Variants of a minibinder against a Streptomyces Nudix hydrolase domain-containing protein

The target is a Nudix hydrolase domain-containing protein from Streptomyces.

Target sequence: MKKRVGSSPGVRTEGGGRGVVSRASPGAQSLNASGRPRSQGPRQVVAVILMWRGRIGLFKRSGSVQHDAGLWHCITGYLDADSDPVRQAIQEIWEETLLPARALEQLTAGPTLRLADPRGGPDWTVHTFLACTSQRRLTLNWEHKAYRWVRPGKLPQFDGQVAWLTDVLRAVDSLPSAKARDGVAS

Starting binder sequence: MSKLEELEEEFEEKFVEIISFMKEAKFSEEKVKKITELTEEAKKTDVNNKEAEKFMKQYNKIPPDDTPEGMKVWRLFKRLVNIKLEYRRERKKQ

All structures and effects are computed rather than measured, with each outcome drawn from a comparison of predicted interfaces.

The first mutant carries R79->Q in helix 4 of the binder, where the arginine lies against target Q91 and forms a salt bridge with target E95. It comes out behind the starting design in the prediction, so the start remains the current lead. Glutamine finds no lasting partner, the binder shifts, and contacts from binder K72 to target D80 and binder K78 to target E96 disappear. A shorter, neutral side chain probably cannot replace the charge pairing with E95.

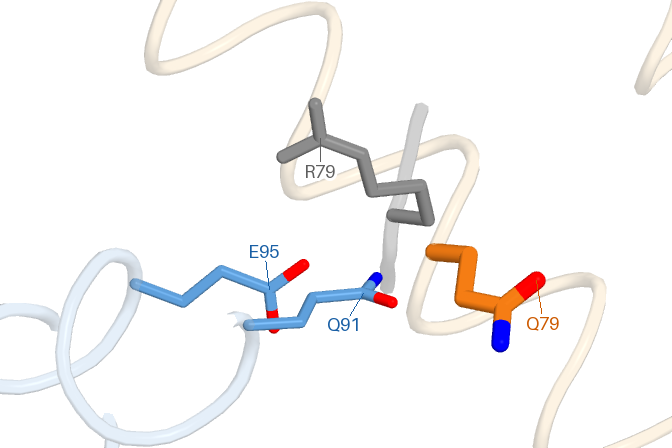
Binder change R79->Q beside target Q91 and E95, with the old side chain in gray, the new one in orange and target residues in blue. These views use one predicted model apiece and draw its polar contacts as dashes; only those that persist from model to model count as bonds in the text.

K78->Y replaces a helix 4 lysine that forms salt bridges with target E92, E95, E96 and E143 and rests against W142 and E143. The change is predicted to impair binding severely and is dropped. The model cannot place this mutant reliably, so no new contacts can be assigned. The likely cause is the removal of a positive charge from a cluster of target carboxylates.

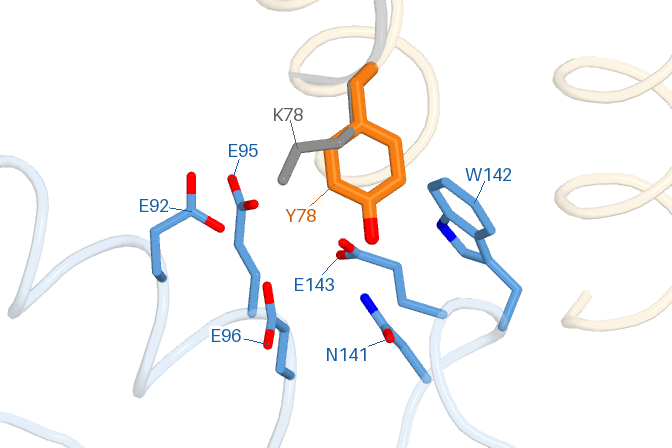
Binder change K78->Y, with the mutant laid onto the earlier design's pose, beside target E92, E95, E96, N141, W142 and E143.

T67->S removes a methyl group from a threonine in the loop before helix 4, which has no consistent contact with the target. This mutant comes out ahead in the prediction and becomes the current lead. Serine only grazes target R38, but the binder repositions. Binder D66 exchanges its salt bridge with target R43 for a hydrogen bond to target H67, and binder E17 approaches the like-charged target D80. Binder N49 loses its hydrogen bond to the target W142 backbone, and binder E53 leaves target S64. These contacts do not readily explain the gain.

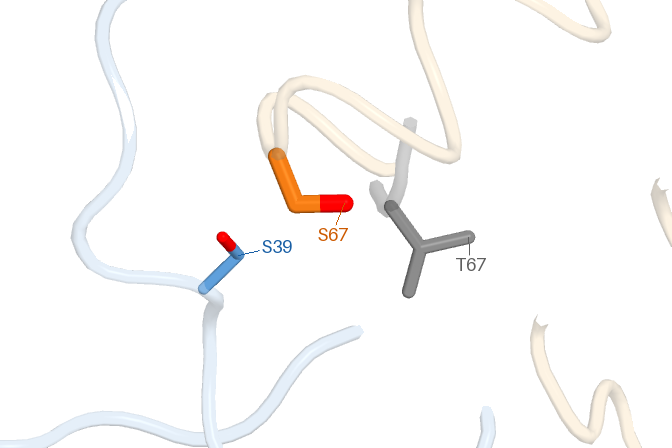
Binder change T67->S beside target S39.

In helix 4, M71->F alters a methionine that nestles against target R43, Y78 and W124. The prediction puts the mutant far behind the current lead, and methionine stays. Phenylalanine still meets R43 and Y78 but not W124. The binder moves, regaining the contact of its E53 with target S64 while losing those of its D66 with target H67 and its R79 with target Q91. A rigid ring may fit poorly in a space that a flexible chain can follow.

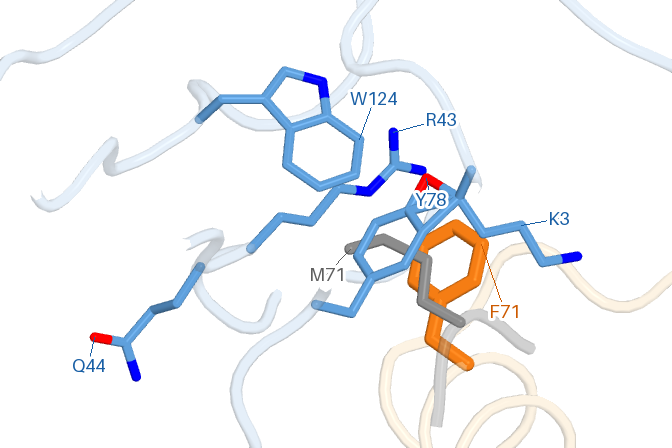
Binder change M71->F among target K3, R43, Q44, Y78 and W124.

The next mutant combines K26->G and P63->V, at binder loop positions that have no persistent target partner. Together they are predicted to improve binding, and both pass into the current lead. G26 makes no stable contact in this model, and V63 just brushes target Q66. Binder N49 recovers its hydrogen bond to the target W142 backbone, binder E53 returns to target S64, and binder E17 leaves target D80, although binder R75 and R79 lose touch with target Y78 and Q91, respectively. More flexible loops may let the helices settle better, but neither change can be credited alone.

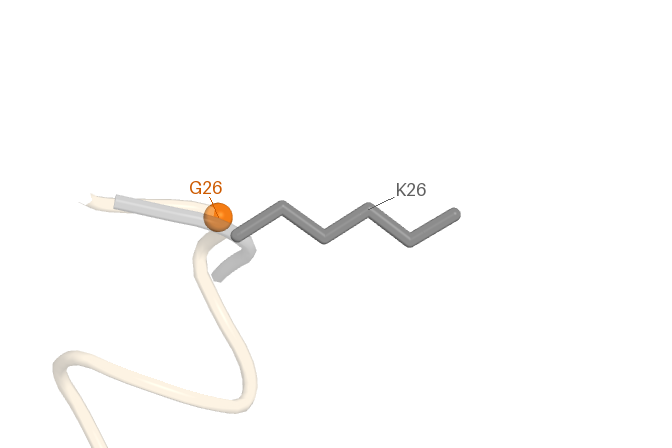
Binder change K26->G, with no target residue close enough to be drawn.

D66->G removes a binder loop side chain that, in the current lead, forms salt bridges with target R43 and R119. Predicted binding is strongly impaired, so the aspartate is retained. Glycine offers only a backbone hydrogen bond to R43. A negative charge seems well suited to this basic patch, and glycine may also leave the loop too mobile.

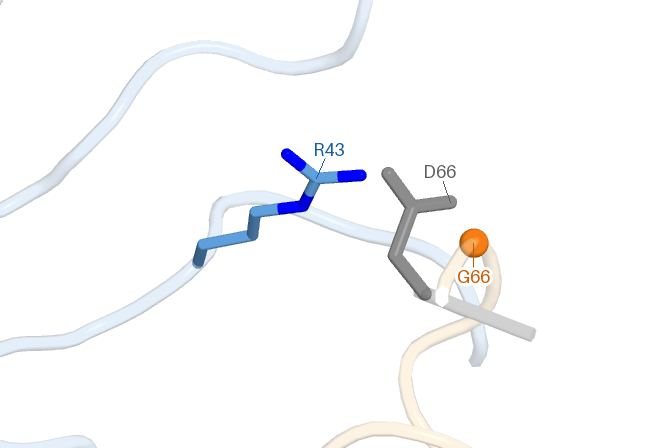
Binder change D66->G beside target R43, with the old binder laid onto the new pose.

K78->L returns to the helix 4 lysine, which now pairs with target E92, E95 and E143 and lies along W142 and E143. The mutant falls far behind in the prediction and is not kept. As with tyrosine, no dependable bound arrangement emerges. That an aliphatic and an aromatic replacement fare alike suggests that nonpolar contact cannot substitute for the lysine's charge at this acidic site.

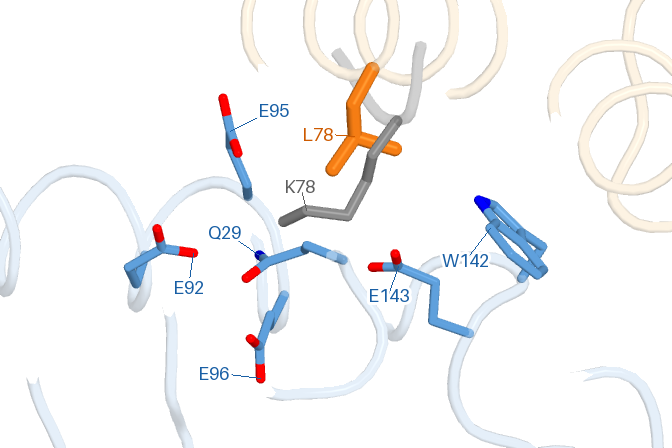
Binder change K78->L among target Q29, E92, E95, E96, W142 and E143.

With R79->H, histidine takes the place of the helix 4 arginine that pairs with target E95. The change is predicted to impair binding greatly, and the current lead stands. Histidine makes only glancing contact with target Q91, the binder is displaced, and binder E86 loses its hydrogen bond and packing with target W94. Like glutamine, histidine is shorter than arginine and largely uncharged, which points to a need for reach and positive charge here.

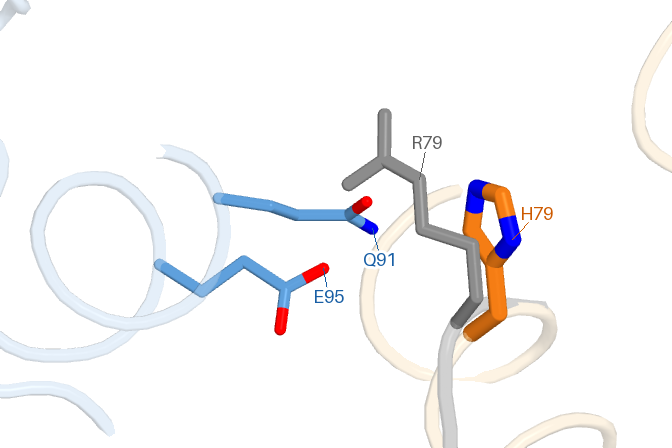
Binder change R79->H beside target Q91 and E95.

M71->T puts a short, branched residue where the binder's methionine touches target R43, Y78 and W124. It comes out behind in the prediction and is set aside. Of those partners, threonine reaches only Y78. In the altered pose, binder R75 also meets target Y78, while binder K72 parts from target D80. Reduced packing may contribute, as may branching near the backbone, which helices tend to disfavor.

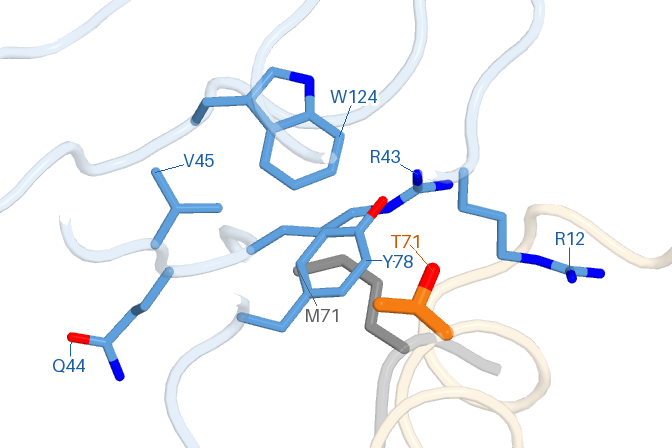
Binder change M71->T among target R12, R43, Q44, V45, Y78 and W124.

Further along helix 4, N82->L replaces an asparagine that sits against target E95 and hydrogen-bonds to target E95, N141 and W142. A large loss of binding is predicted, and the change is discarded. Leucine touches E95 and W142 but has no polar side-chain group. Binder D65, R75 and V81 gain contacts with target N32, Y78 and W142, respectively, while binder E86 separates from target W94. The added packing apparently does not repay the lost hydrogen bonds, which link the binder to both a helix and a loop of the target.

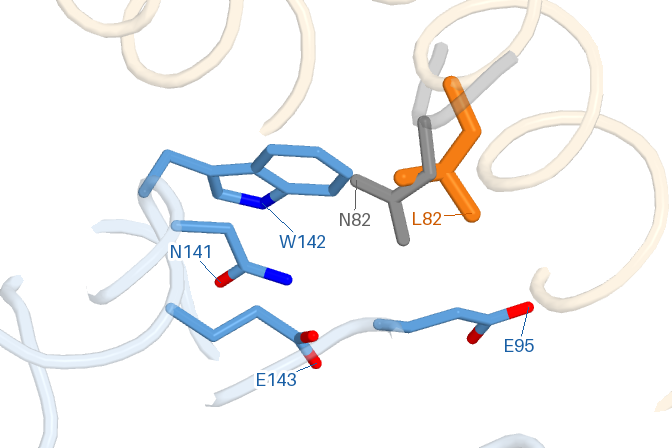
Binder change N82->L beside target E95, N141, W142 and E143.

P68->E alters the beginning of helix 4, where proline rests against target G41 and R43. This mutant ends up far behind the current lead in the prediction and is not carried forward. Glutamate only skims target S39, Q40 and G41, and the binder shifts, bringing its R75 against target Y78. No salt bridge forms between the glutamate and target R43, so a longer, charged side chain may simply be awkward this close to the target loop.

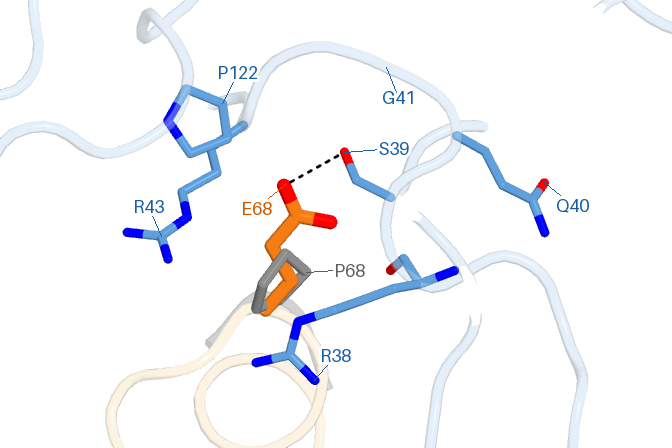
Binder change P68->E near target R38, S39, Q40, G41, R43 and P122, with the old binder laid onto the new pose.

In helix 3, N49->M replaces an asparagine that touches target N141 and W142 and hydrogen-bonds to the W142 backbone. Predicted binding is essentially unchanged, and the current lead keeps asparagine. Methionine preserves the packing without the hydrogen bond, while binder N60 gains a hydrogen bond to target Q66 and binder R75 meets target Y78. The original bond appears either dispensable or offset by these additions.

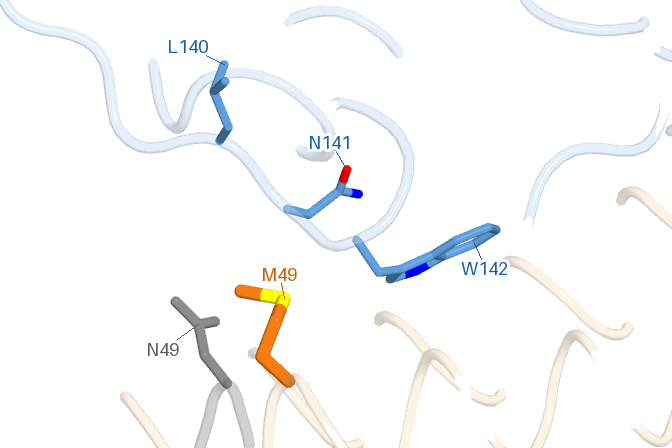
Binder change N49->M beside target L140, N141 and W142.

L85->V shortens a helix 4 leucine that is in marginal contact with target N141 and W142. The change is predicted to impair binding and is left out. Valine keeps a faint contact with W142, and binder N82 now lies against that tryptophan too. These small differences hardly account for the result, though valine's lower preference for helices could play a part.

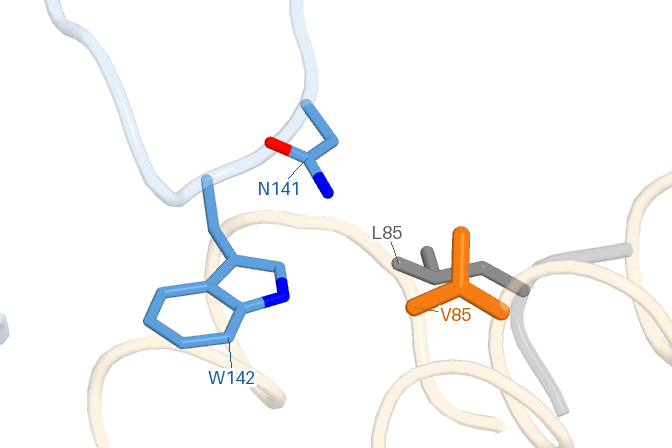
Binder change L85->V beside target N141 and W142.

M71->S places a small polar residue at the binder position that contacts target R43, Y78 and W124. The mutant comes out about level in the prediction, and methionine is retained. Serine touches only Y78. Binder N60 gains a hydrogen bond to target Q66 and binder R75 reaches target Y78, while binder E53 leaves target S64. Since serine gives up the same partners as threonine, lost packing alone cannot explain the threonine result. Shape may matter more, because phenylalanine and threonine both displace the binder and serine does not.

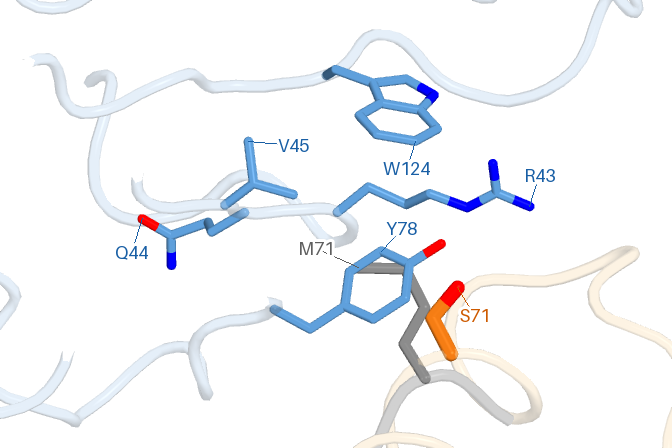
Binder change M71->S among target R43, Q44, V45, Y78 and W124.

At the neighboring binder position, K72->Y exchanges a lysine that lies against target D80. The prediction places this mutant far behind, and the lysine stays. Tyrosine holds no regular contact with the target. As the binder moves, its R75 gains target Y78, but its P68 loses target R43 and its M71 loses target W124. A flexible, positive side chain near D80 may help seat this end of helix 4, even without a salt bridge.

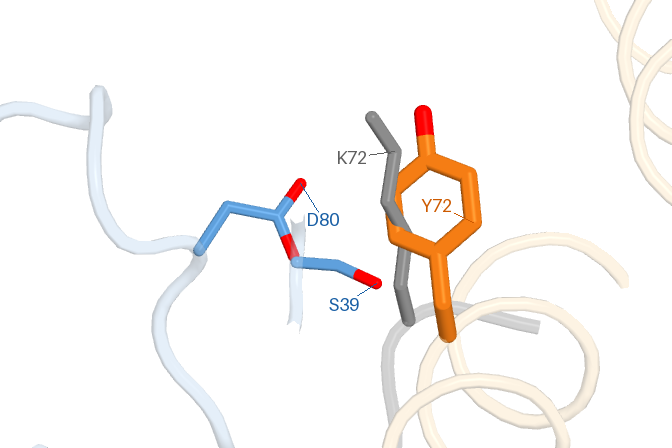
Binder change K72->Y beside target S39 and D80.

W74->T removes a large ring from helix 4 that contacts target Q66, Y78 and W142. The change is predicted to improve binding and joins the current lead. Threonine keeps only the contact with Y78. Binder N60 now lies against target Q66 and hydrogen-bonds to it, and binder R75 settles against target Y78. Binder K78 gives up its salt bridges with target E92 and E95 and its packing against target E143, although it still pairs with the charge of E143. Removing the bulky ring may let neighboring residues fit the target more closely, outweighing those losses.

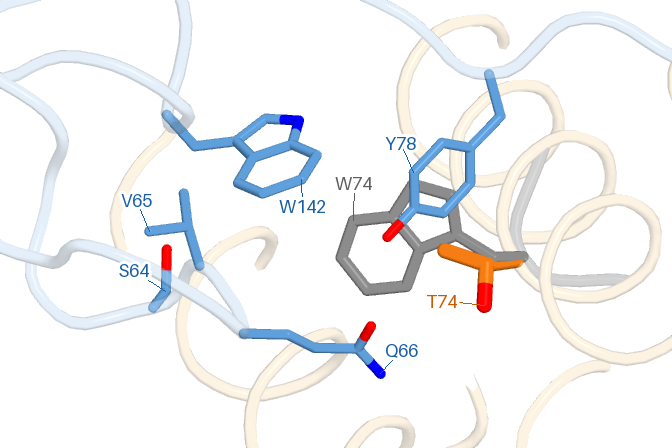
Binder change W74->T among target S64, V65, Q66, Y78 and W142.

P68->A revisits the proline at the start of helix 4, which now touches target S39 and R43. The prediction shows no appreciable difference, and proline is kept. Alanine makes only light contact with target G41, P42 and R43. Taken with the glutamate mutant, this suggests that the position suits a compact, uncharged residue and does not need the proline ring itself.

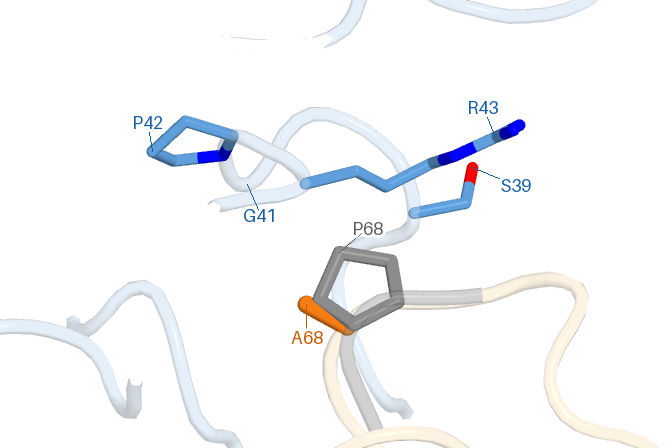
Binder change P68->A beside target S39, G41, P42 and R43.

The best design overall carries K26->G, P63->V, T67->S and W74->T, and it comes out far ahead of the start in the prediction. Its interface is modelled with confidence and includes hydrogen bonds from the backbones of binder G26 and V63 to target S34 and Q66, respectively.

Final binder sequence: MSKLEELEEEFEEKFVEIISFMKEAGFSEEKVKKITELTEEAKKTDVNNKEAEKFMKQYNKIVPDDSPEGMKVTRLFKRLVNIKLEYRRERKKQ

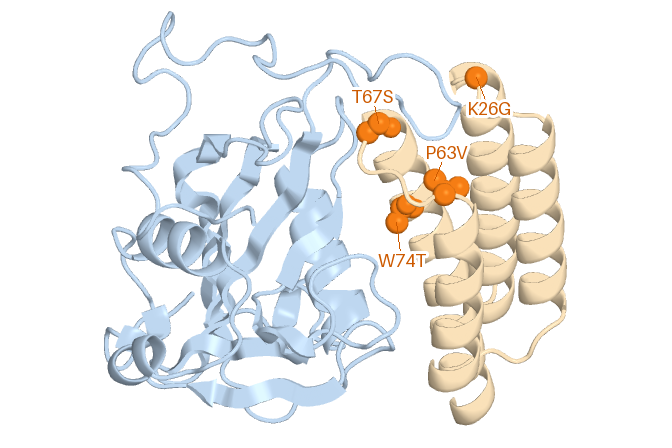
The whole final complex, with the target in pale blue, the binder in pale orange and side chains that differ from the start as orange spheres.

Against this target, the predictions favor a binder whose helix 4 presents long, positive side chains to the acidic surface: K78 beside target E143 and W142, R79 at target E95, and K72 near target D80, where the unvaried binder R75 also pairs. They also favor asparagine at binder position 82, hydrogen-bonding to target E95, N141 and W142, and an acidic residue at binder position 66, facing target R43. Helix 3 adds contacts with target W142 through binder N49, A52 and M56, and with the target's S64 and Q66 loop through binder E53, K57 and N60. Of these, only position 49 is varied, and it tolerates methionine.

Elsewhere in the binder, the predictions favor modest bulk: threonine over tryptophan at 74, proline or alanine at 68, and serine at 67. Position 71 accepts the unbranched methionine or serine, leucine is preferred to valine at 85, and G26 and V63 are supported only as a pair. The changes to avoid are those that remove the charge at binder positions 66, 72, 78 or 79, replace the hydrogen bonds at 82 with nonpolar contact, or place glutamate at 68 or phenylalanine or threonine at 71.